The target is a putative nucleic acid-binding protein from Thermococcus that contains a PIN domain, with this sequence: MSTFSTGERVFLDTSFILNFLFGDERAVIALEKMIDEGTRFYINPTVIGEVWFQLMANEYVKKHGRYSTYGIREKVGEIKEAINVADEFFSALPELEVVEITERTVEIARRLIEEHNLLPNDAMILASCIQYGIKMIATFDSDFKNVPNIETLP

The starting design is an 80-residue minibinder: MTKEELKEELEERVEELEEKFEEMGFPLEDLLKEARELYAEVAEAYKKYPGDFGALVADAGIRKLYIKRKAKEERKKKEQ

Computed backbone of the complex, before any changes:
């Protein structure tokens, strides 16, 4: 008997994606399991921006030997192609949707900051989960464990 | 084997895997097994030399995902 998987809905946080890209065994095993289970994956523009920035920062450090926010800003032309690996990763996922950030997302994020002391990008990520009814987040960031009604994995 | 020789060998094998995938020369389940074995070697090289194998471990991991997705799609077609 053939059945469609009803796929769990999982939001991918920045830390999970970066750990996958750089070979963390926990992230690799978890992602393969989620794909096998028919998981539907979600991200938002905050995650995309953070992944892109970290890839460019890693490239800067590789080329220049140390971290420098000023240097990154001055050398975007040398490091911008580092983001291509993120585009390839997103294309390789079988079921990925980028959800919008709206005024409502911002309103929810503000409440999360006030009530749970989240940093702004974490708050925007979690606000997307709440707004779109996504109850599971793939992350290695422990700050999400303190928020009720959101489960983390691995 | 030197770090440089190891890198060249693993890069060549990842390129070969990509060529097999593009040319459809292997059954996808066999290619996926090959991709997993190669990935394990690249991941070990990354652990030993993180500054030298970061790009390769990311590339190998993404390639494995493409092969896995395609193999899953082919299994579903056979089940219909």
């Amino acid at each position: 008997m053939s059945t469609f998987s009803t796929g769990e809905r999982v939001f991918l946080d920045t830390s999970f994606i970066l750990n996958f890209l750089f070979g963390d065994e926990r992230a690799v095993i978890a992602l393969e399991k989620m794909i096998d289970e028919g998981t539907r994956f979600y991200i938002n523009p905050t995650v995309i921006g953070e992944v892109w920035f970290q890839l460019m920062a890693n490239e800067y450090v590789k080329k220049h030997g140390r971290y420098s926010t000023y240097g990154i800003r001055e050398k975007v032309g040398e490091i911008k192609e580092a983001i291509n690996v993120a585009d390839e990763f997103f294309s390789a996922l079988p079921e990925l949707e980028v959800v919008e950030i709206t005024e409502r997302t911002v309103e929810i994020a503000r409440r999360l900051i006030e009530e749970h002391n989240l940093l702004p990008n974490d708050a925007m990520i979690l606000a997307s989960c709440i707004q779109y009814g996504i109850k599971m987040i793939a992350t290695f960031d422990s700050d999400f464990k303190n928020v009720p009604n959101i489960e983390t994995l691995p | 084997m030197t770090k440089e020789e190891l890198k060249e060998e693993l890069e060549e094998r990842v390129e070969e895997l990509e060529e097999k995938f593009e040319e459809m020369g292997f059954p996808l389940e066999d290619l996926l097994k090959e991709a997993r074995e190669l990935y394990a070697e690249v991941a070990e090289a990354y652990k030993k030399y993180p500054g030298d194998f970061g790009a390769l471990v990311a590339d190998a991991g993404i390639r494995k995902l493409y092969i896995k997705r395609k193999a899953k799609e082919e299994r579903k077609k056979k089940e219909q």

The site is mostly helical. Its hydrophobic patch includes target Phe20, Leu21, Phe22, Val28, Leu31, Ile35, Phe89 and Ala92, and is bordered by the acidic Glu25, Glu32, Asp36 and Glu88. The binder meets it with helix 3, helped by helix 2. All structures and binding effects described here are predictions, and none has been measured.

Consider p.Lys72Val, in helix 3 of the binder. Relative to the starting design, predicted affinity rises. Binder Lys72 hydrogen bonds to the backbone of target Ile35, whereas valine only grazes target Ile35 and Asp36. Elsewhere, binder Tyr39 gains a hydrogen bond to the backbone of target Gly23. That bond may contribute, but the local contacts do not explain the improvement. The swap is carried forward.

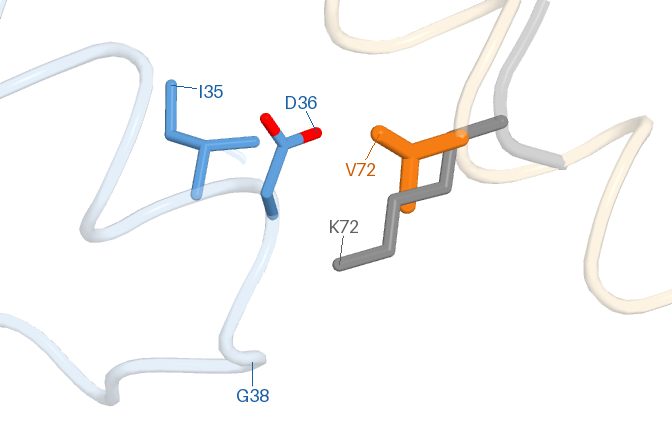
The p.Lys72Val swap, with the old side chain in gray, the new one in orange, and target Ile35, Asp36 and Gly38 in blue. The close-ups each come from a single predicted structure, whose polar contacts are dashed; some don't hold up in repeat predictions, and the text doesn't count them.

The predicted effect of p.Gly61Trp on binding is severely detrimental compared with the best design so far. Gly61, in binder helix 3, lightly touches target Phe20, and with tryptophan there the binder has no reliable placement. Lacking a side chain, glycine probably lets the helix approach the target closely, leaving no room for an indole ring. Glycine stays.

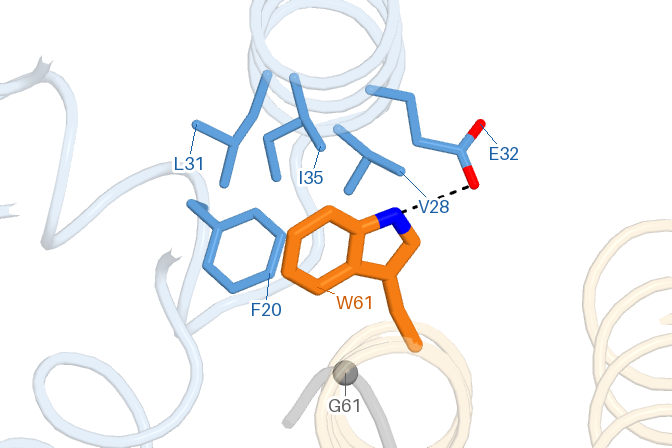
The p.Gly61Trp swap, with target Phe20, Val28, Leu31, Glu32 and Ile35.

Carrying p.Leu65Phe, the design is predicted to bind far more weakly than the best so far. Leu65 reaches from binder helix 3 into a cluster formed by target Phe20, Leu31, Phe89 and Ala92. Phenylalanine yields no trustworthy model of the complex. It is hydrophobic too, so the likely problem is fitting a larger, flat ring into a space that suits a branched chain. Leucine is retained.

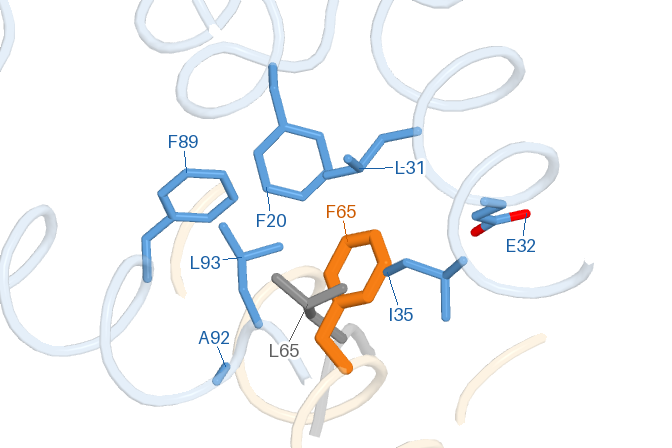
The p.Leu65Phe swap, with target residues including Phe20, Leu31, Phe89 and Ala92.

The modelled complex bearing p.Gln80His is likely no tighter or looser than that of the best design so far. Position 80 is the binder's C-terminal residue, in a loop, and neither glutamine nor histidine keeps a contact with the target. The swap is not kept.

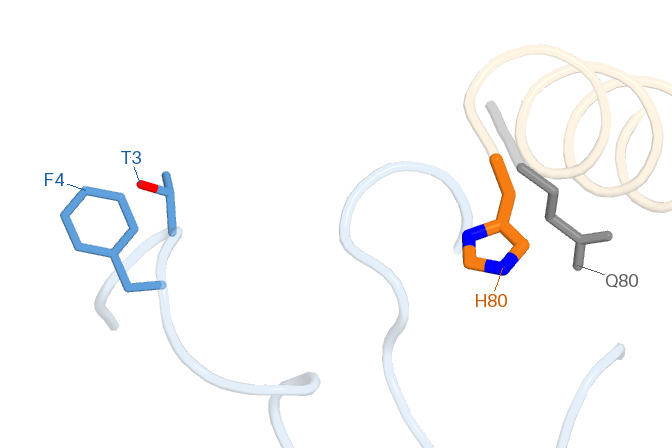
The p.Gln80His swap, with target Thr3 and Phe4.

At the same position, p.Gln80Asn is expected to leave complex formation essentially unaffected. Asparagine offers the same amide on a shorter chain and likewise makes no lasting contact, so there seems to be little to gain or lose. Glutamine remains.

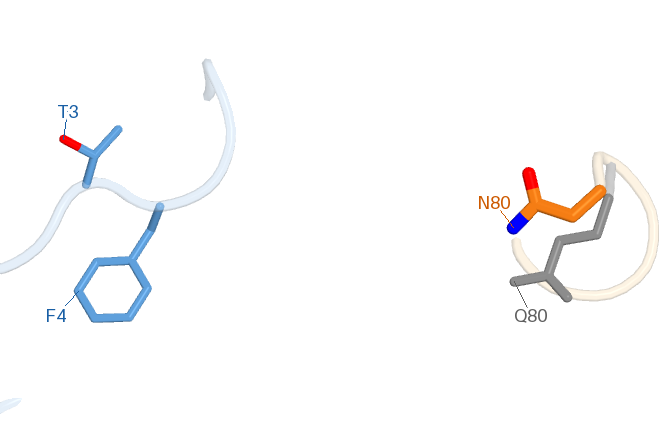
The p.Gln80Asn swap, with target Thr3 and Phe4.

In comparison to the best design so far, the binder carrying p.Tyr39Phe and p.Leu65Met shows a loss of predicted affinity. In binder helix 2, Tyr39 hydrogen bonds to the backbone of target Phe20 and Gly23. Phenylalanine, which lacks the hydroxyl, still rests against target Gly23 and Val28 but loses those bonds. Binder Met65 keeps leucine's partners and also reaches target Ile35 and Leu93, while binder Lys68 gains packing against target Asp36. Wider contact is therefore no guarantee of a better design. The cost could lie in the lost hydrogen bonds, in ordering a flexible methionine, or in both. Neither swap is kept.

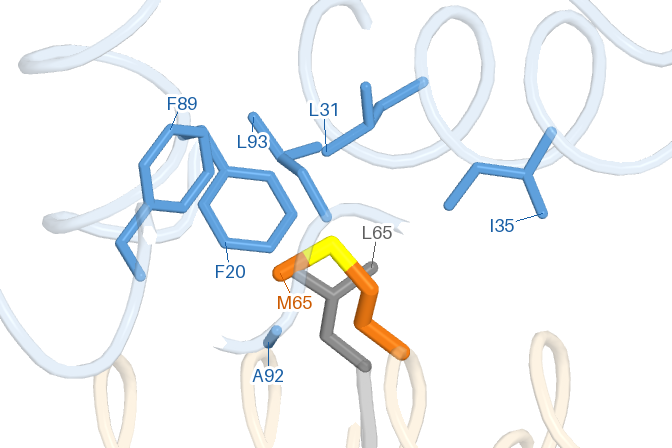
The p.Leu65Met swap, with target Phe20, Leu31, Ile35, Phe89, Ala92 and Leu93.

Consider p.Arg69Glu, in binder helix 3. Predicted affinity falls far below that of the best design so far. Arginine hydrogen bonds to the backbone of target Ser91 and lies against target Pro94, and glutamate keeps only the proline contact. A carboxylate cannot donate a hydrogen bond to a backbone carbonyl, and it brings negative charge toward an already acidic site. Both effects plausibly matter, and arginine stays.

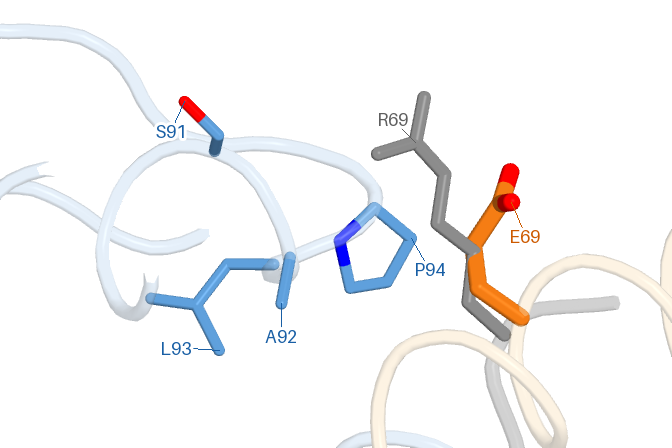
The p.Arg69Glu swap, with target Ser91, Ala92, Leu93 and Pro94.

The computed effect of p.Ile62Met on binding is strongly unfavorable. Ile62, in binder helix 3, nestles among target Leu21, Val85, Glu88 and Phe89, while the methionine design cannot be positioned with confidence. The two side chains are similar in volume, which suggests that isoleucine's compact, branched shape is what suits this spot. The swap is dropped.

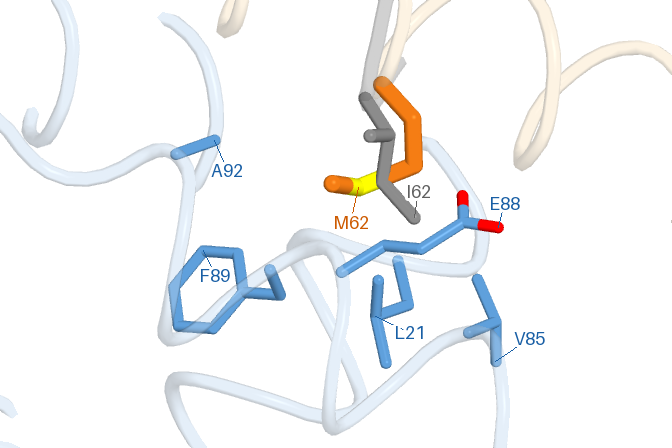
The p.Ile62Met swap, with target Leu21, Val85, Glu88, Phe89 and Ala92.

Carrying p.Gly51Glu, the design is predicted to bind about as well as the best so far. Early in binder helix 3, both glycine and glutamate merely brush target Lys62. Opposite charges can be neighbors without forming a salt bridge, and none appears here. Binder Tyr39 also loses its hydrogen bond to target Gly23, with no evident net cost. The swap is not carried forward.

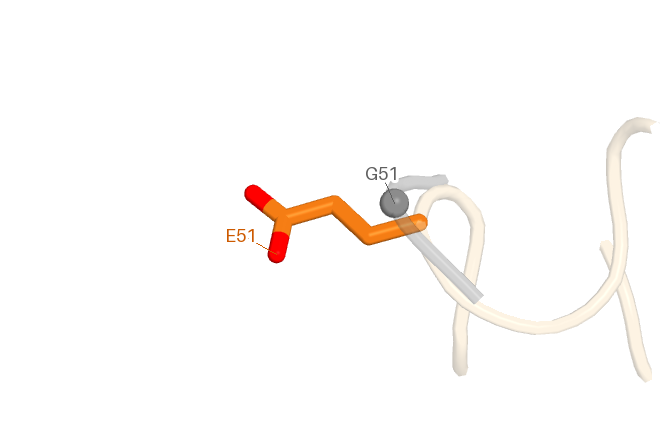
The p.Gly51Glu swap, with no target residue near enough to be drawn.

The modelled complex bearing p.Val57Ile is likely tighter than that of the best design so far. Val57, in binder helix 3, sits against target Phe22, and isoleucine extends that contact to target Gly23. The added carbon seems to fill spare space while preserving the branched shape. The gain comes despite the loss of hydrogen bonds from binder Tyr39 and Ala58 to the backbones of target Gly23 and Leu21, respectively. Ile57 joins Val72 in the best design so far.

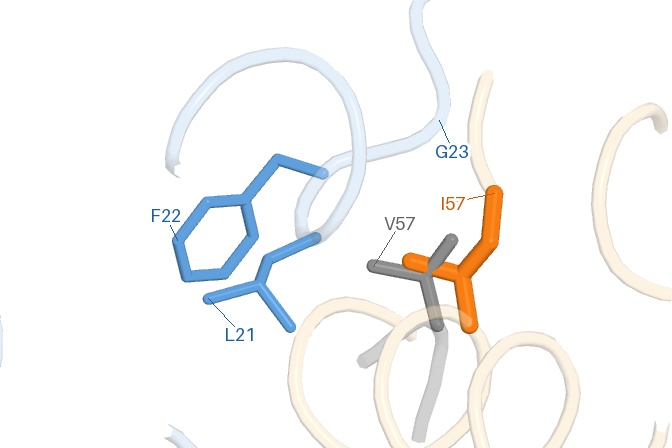
The p.Val57Ile swap, with target Leu21, Phe22 and Gly23.

On that new background, p.Ile57Tyr is expected to strongly disfavor complex formation. Tyrosine still lies against target Phe22 and Gly23 and even adds a hydrogen bond to the latter's backbone, so the contacts alone do not account for the loss. Perhaps a space that accepts valine and isoleucine takes a long aromatic side chain only with strain. Isoleucine stays.

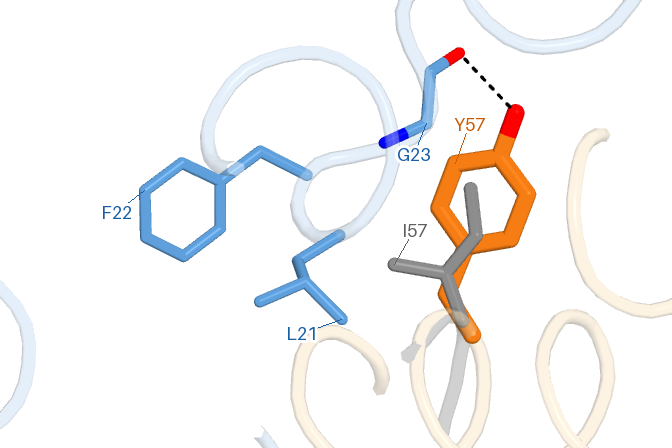
The p.Ile57Tyr swap, with target Leu21, Phe22 and Gly23.

Compared with the best design so far, the binder carrying p.Tyr46Trp and p.Gln80Ile shows lower predicted affinity. Tyr46, in binder helix 2, rests against target Phe22, whereas the bulkier tryptophan only skims target Phe22 and Gly23. Binder Ile57 loses its contact with target Gly23, and binder Arg69 gains one with target Leu93. The binder's terminal residue remains unengaged. Poorer packing around tryptophan is the likelier cause, although this design does not separate the two swaps. Both are dropped.

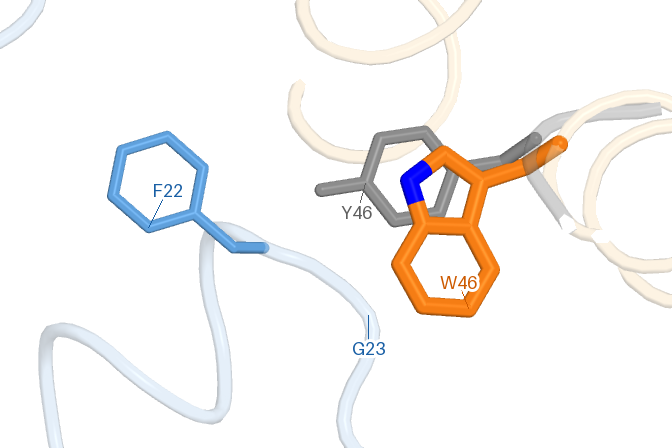
The p.Tyr46Trp swap, with target Phe22 and Gly23.

Consider p.Tyr66Lys, in binder helix 3. Relative to the best design so far, predicted affinity is about the same. Tyrosine covers target Ser91 and Ala92, while lysine contacts only the alanine, and binder Ala58 regains its backbone hydrogen bond with target Leu21. Lysine's hydrocarbon stem may supply enough of the ring's packing. The swap is not adopted.

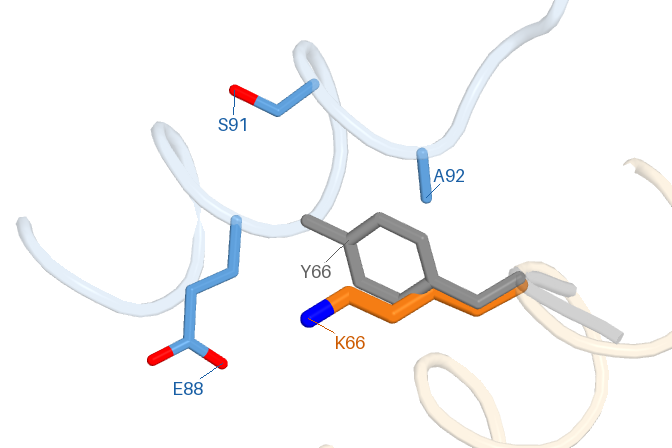
The p.Tyr66Lys swap, with target Glu88, Ser91 and Ala92.

The predicted effect of p.Leu65Trp on binding is highly detrimental. In the best design so far, leucine is surrounded by target Phe20, Leu31, Ile35, Phe89 and Ala92. With tryptophan, no dependable binding arrangement emerges. This echoes phenylalanine and suggests a pocket too confined for aromatic rings, though the slender methionine can enter it. Leucine stays.

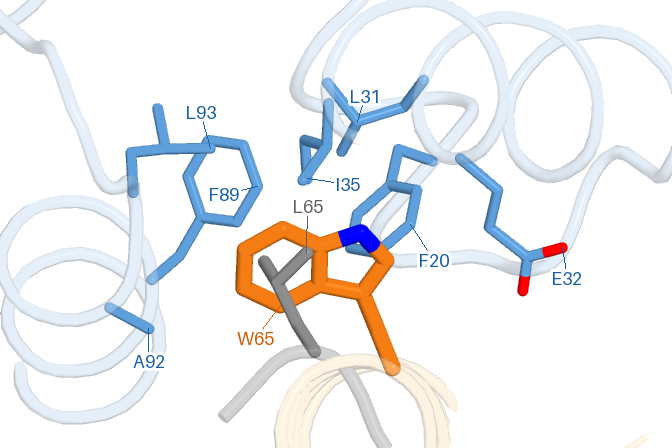
The p.Leu65Trp swap, with target residues including Phe20, Leu31, Ile35, Phe89 and Ala92.

Carrying p.Tyr46Phe, the design is expected to bind much like the best so far. Either ring lies against target Phe22, so the hydroxyl appears dispensable here. Binder Ala58 recovers its backbone bond to target Leu21 and binder Arg69 adds contact with target Leu93, without a clear net benefit. Tyrosine is retained.

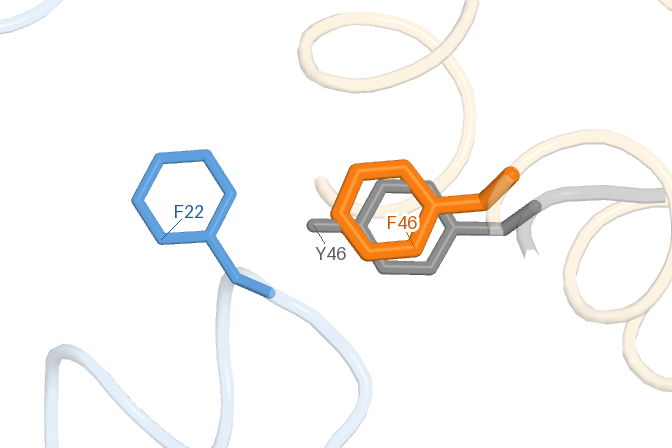
The p.Tyr46Phe swap, with target Phe22.

The modelled complex bearing p.Lys64Leu and p.Gln80Glu is likely about as tight as that of the best design so far. Lys64, in binder helix 3, forms a salt bridge with target Glu32, while leucine makes only glancing contact with target Val28 and Glu32. Binder Lys68 now pairs with that glutamate, which may compensate. Binder Ile62 loses contact with target Val85, and the binder's terminal residue again finds no steady partner. Neither swap is carried forward.

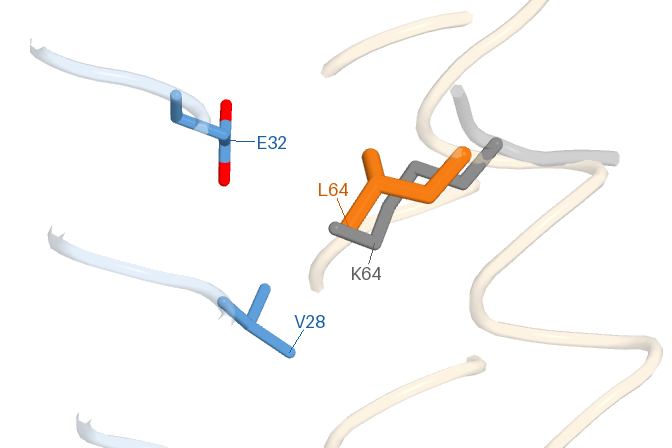
The p.Lys64Leu swap, with target Val28 and Glu32.

The swap p.Lys64Glu is predicted to disfavor complex formation sharply. The lysine that pairs with target Glu32 is gone, and the binder has no convincing placement. Since the design with neutral leucine tolerates losing this salt bridge, the likely problem is repulsion between the new carboxylate and target Glu32. Removing a charge and reversing it are very different changes. Lysine stays.

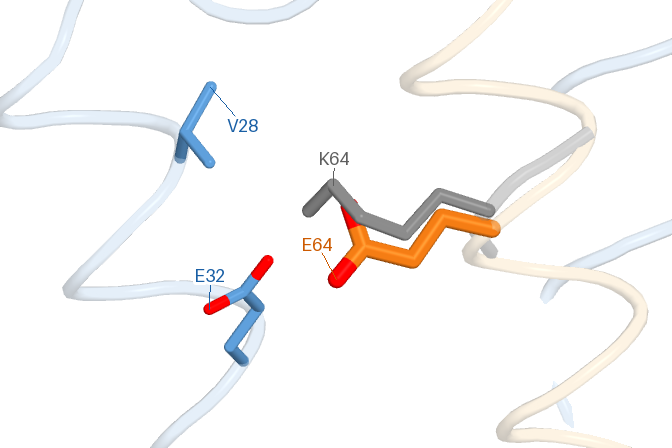
The p.Lys64Glu swap, with target Val28 and Glu32.

In comparison to the best design so far, the binder carrying p.Ala43Gln and p.Gly51Asp shows a gain in predicted affinity. Neither original residue has a steady target contact in that design. From binder helix 2, Gln43 reaches far enough to hydrogen bond with target Glu25 and the backbone of target Gly23. Binder Asp51 only grazes target Lys62, much as glutamate does. The glutamine bonds are a plausible explanation, but neither swap is tested alone, so the credit belongs to the pair. Both are kept.

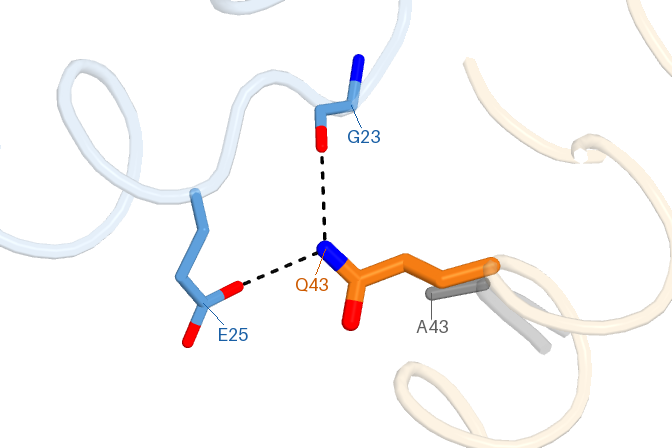
The p.Ala43Gln swap, with target Gly23 and Glu25.

The best design overall combines p.Ala43Gln, p.Gly51Asp, p.Val57Ile and p.Lys72Val. Its interface is modelled with confidence, and it is predicted to be far better than the start. Its sequence is: MTKEELKEELEERVEELEEKFEEMGFPLEDLLKEARELYAEVQEAYKKYPDDFGALIADAGIRKLYIKRKAVEERKKKEQ

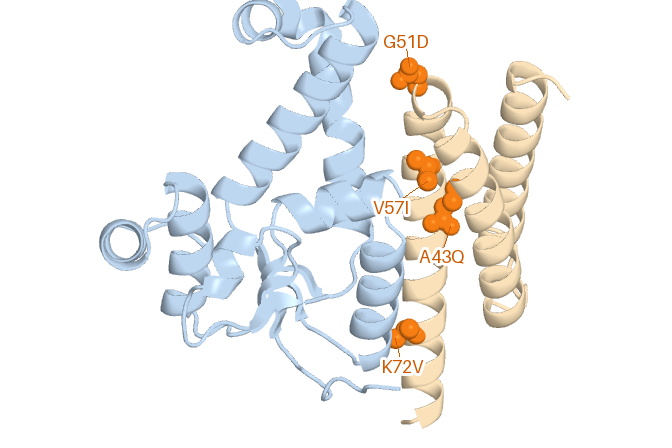
The whole final complex, with the target in pale blue, the binder in pale orange, and side chains that differ from the start as orange spheres.

The predictions favor a binder that fits this target's hydrophobic patch with branched aliphatic side chains on helix 3. Binder Leu65 sits among target Phe20, Leu31, Phe89 and Ala92, binder Ile62 against target Leu21, Val85 and Phe89, and binder Ile57 over target Phe22 and Gly23, while binder Gly61 appears to leave room for a close approach. Tyrosine or phenylalanine serves at binder position 46, and valine is preferred to lysine at 72.

Around that core, the predictions favor hydrogen bond donors and positive charge. Binder Arg69 engages the backbone of target Ser91 and Leu93, and binder Gln43, introduced with Asp51, engages target Gly23 and Glu25. Binder Arg36 and Lys64 pair with target Glu32, and binder Lys68 and Arg75 with target Asp36, though of these four only Lys64 is varied. Binder positions 66 and 80 appear more forgiving.

The binder changes to avoid, on these predictions, are aromatic rings at 57, 61 and 65, methionine at 62, and negative charge at 64 or 69. Phenylalanine at 39, tryptophan at 46 and methionine at 65 also warrant caution, although each is seen only alongside another swap.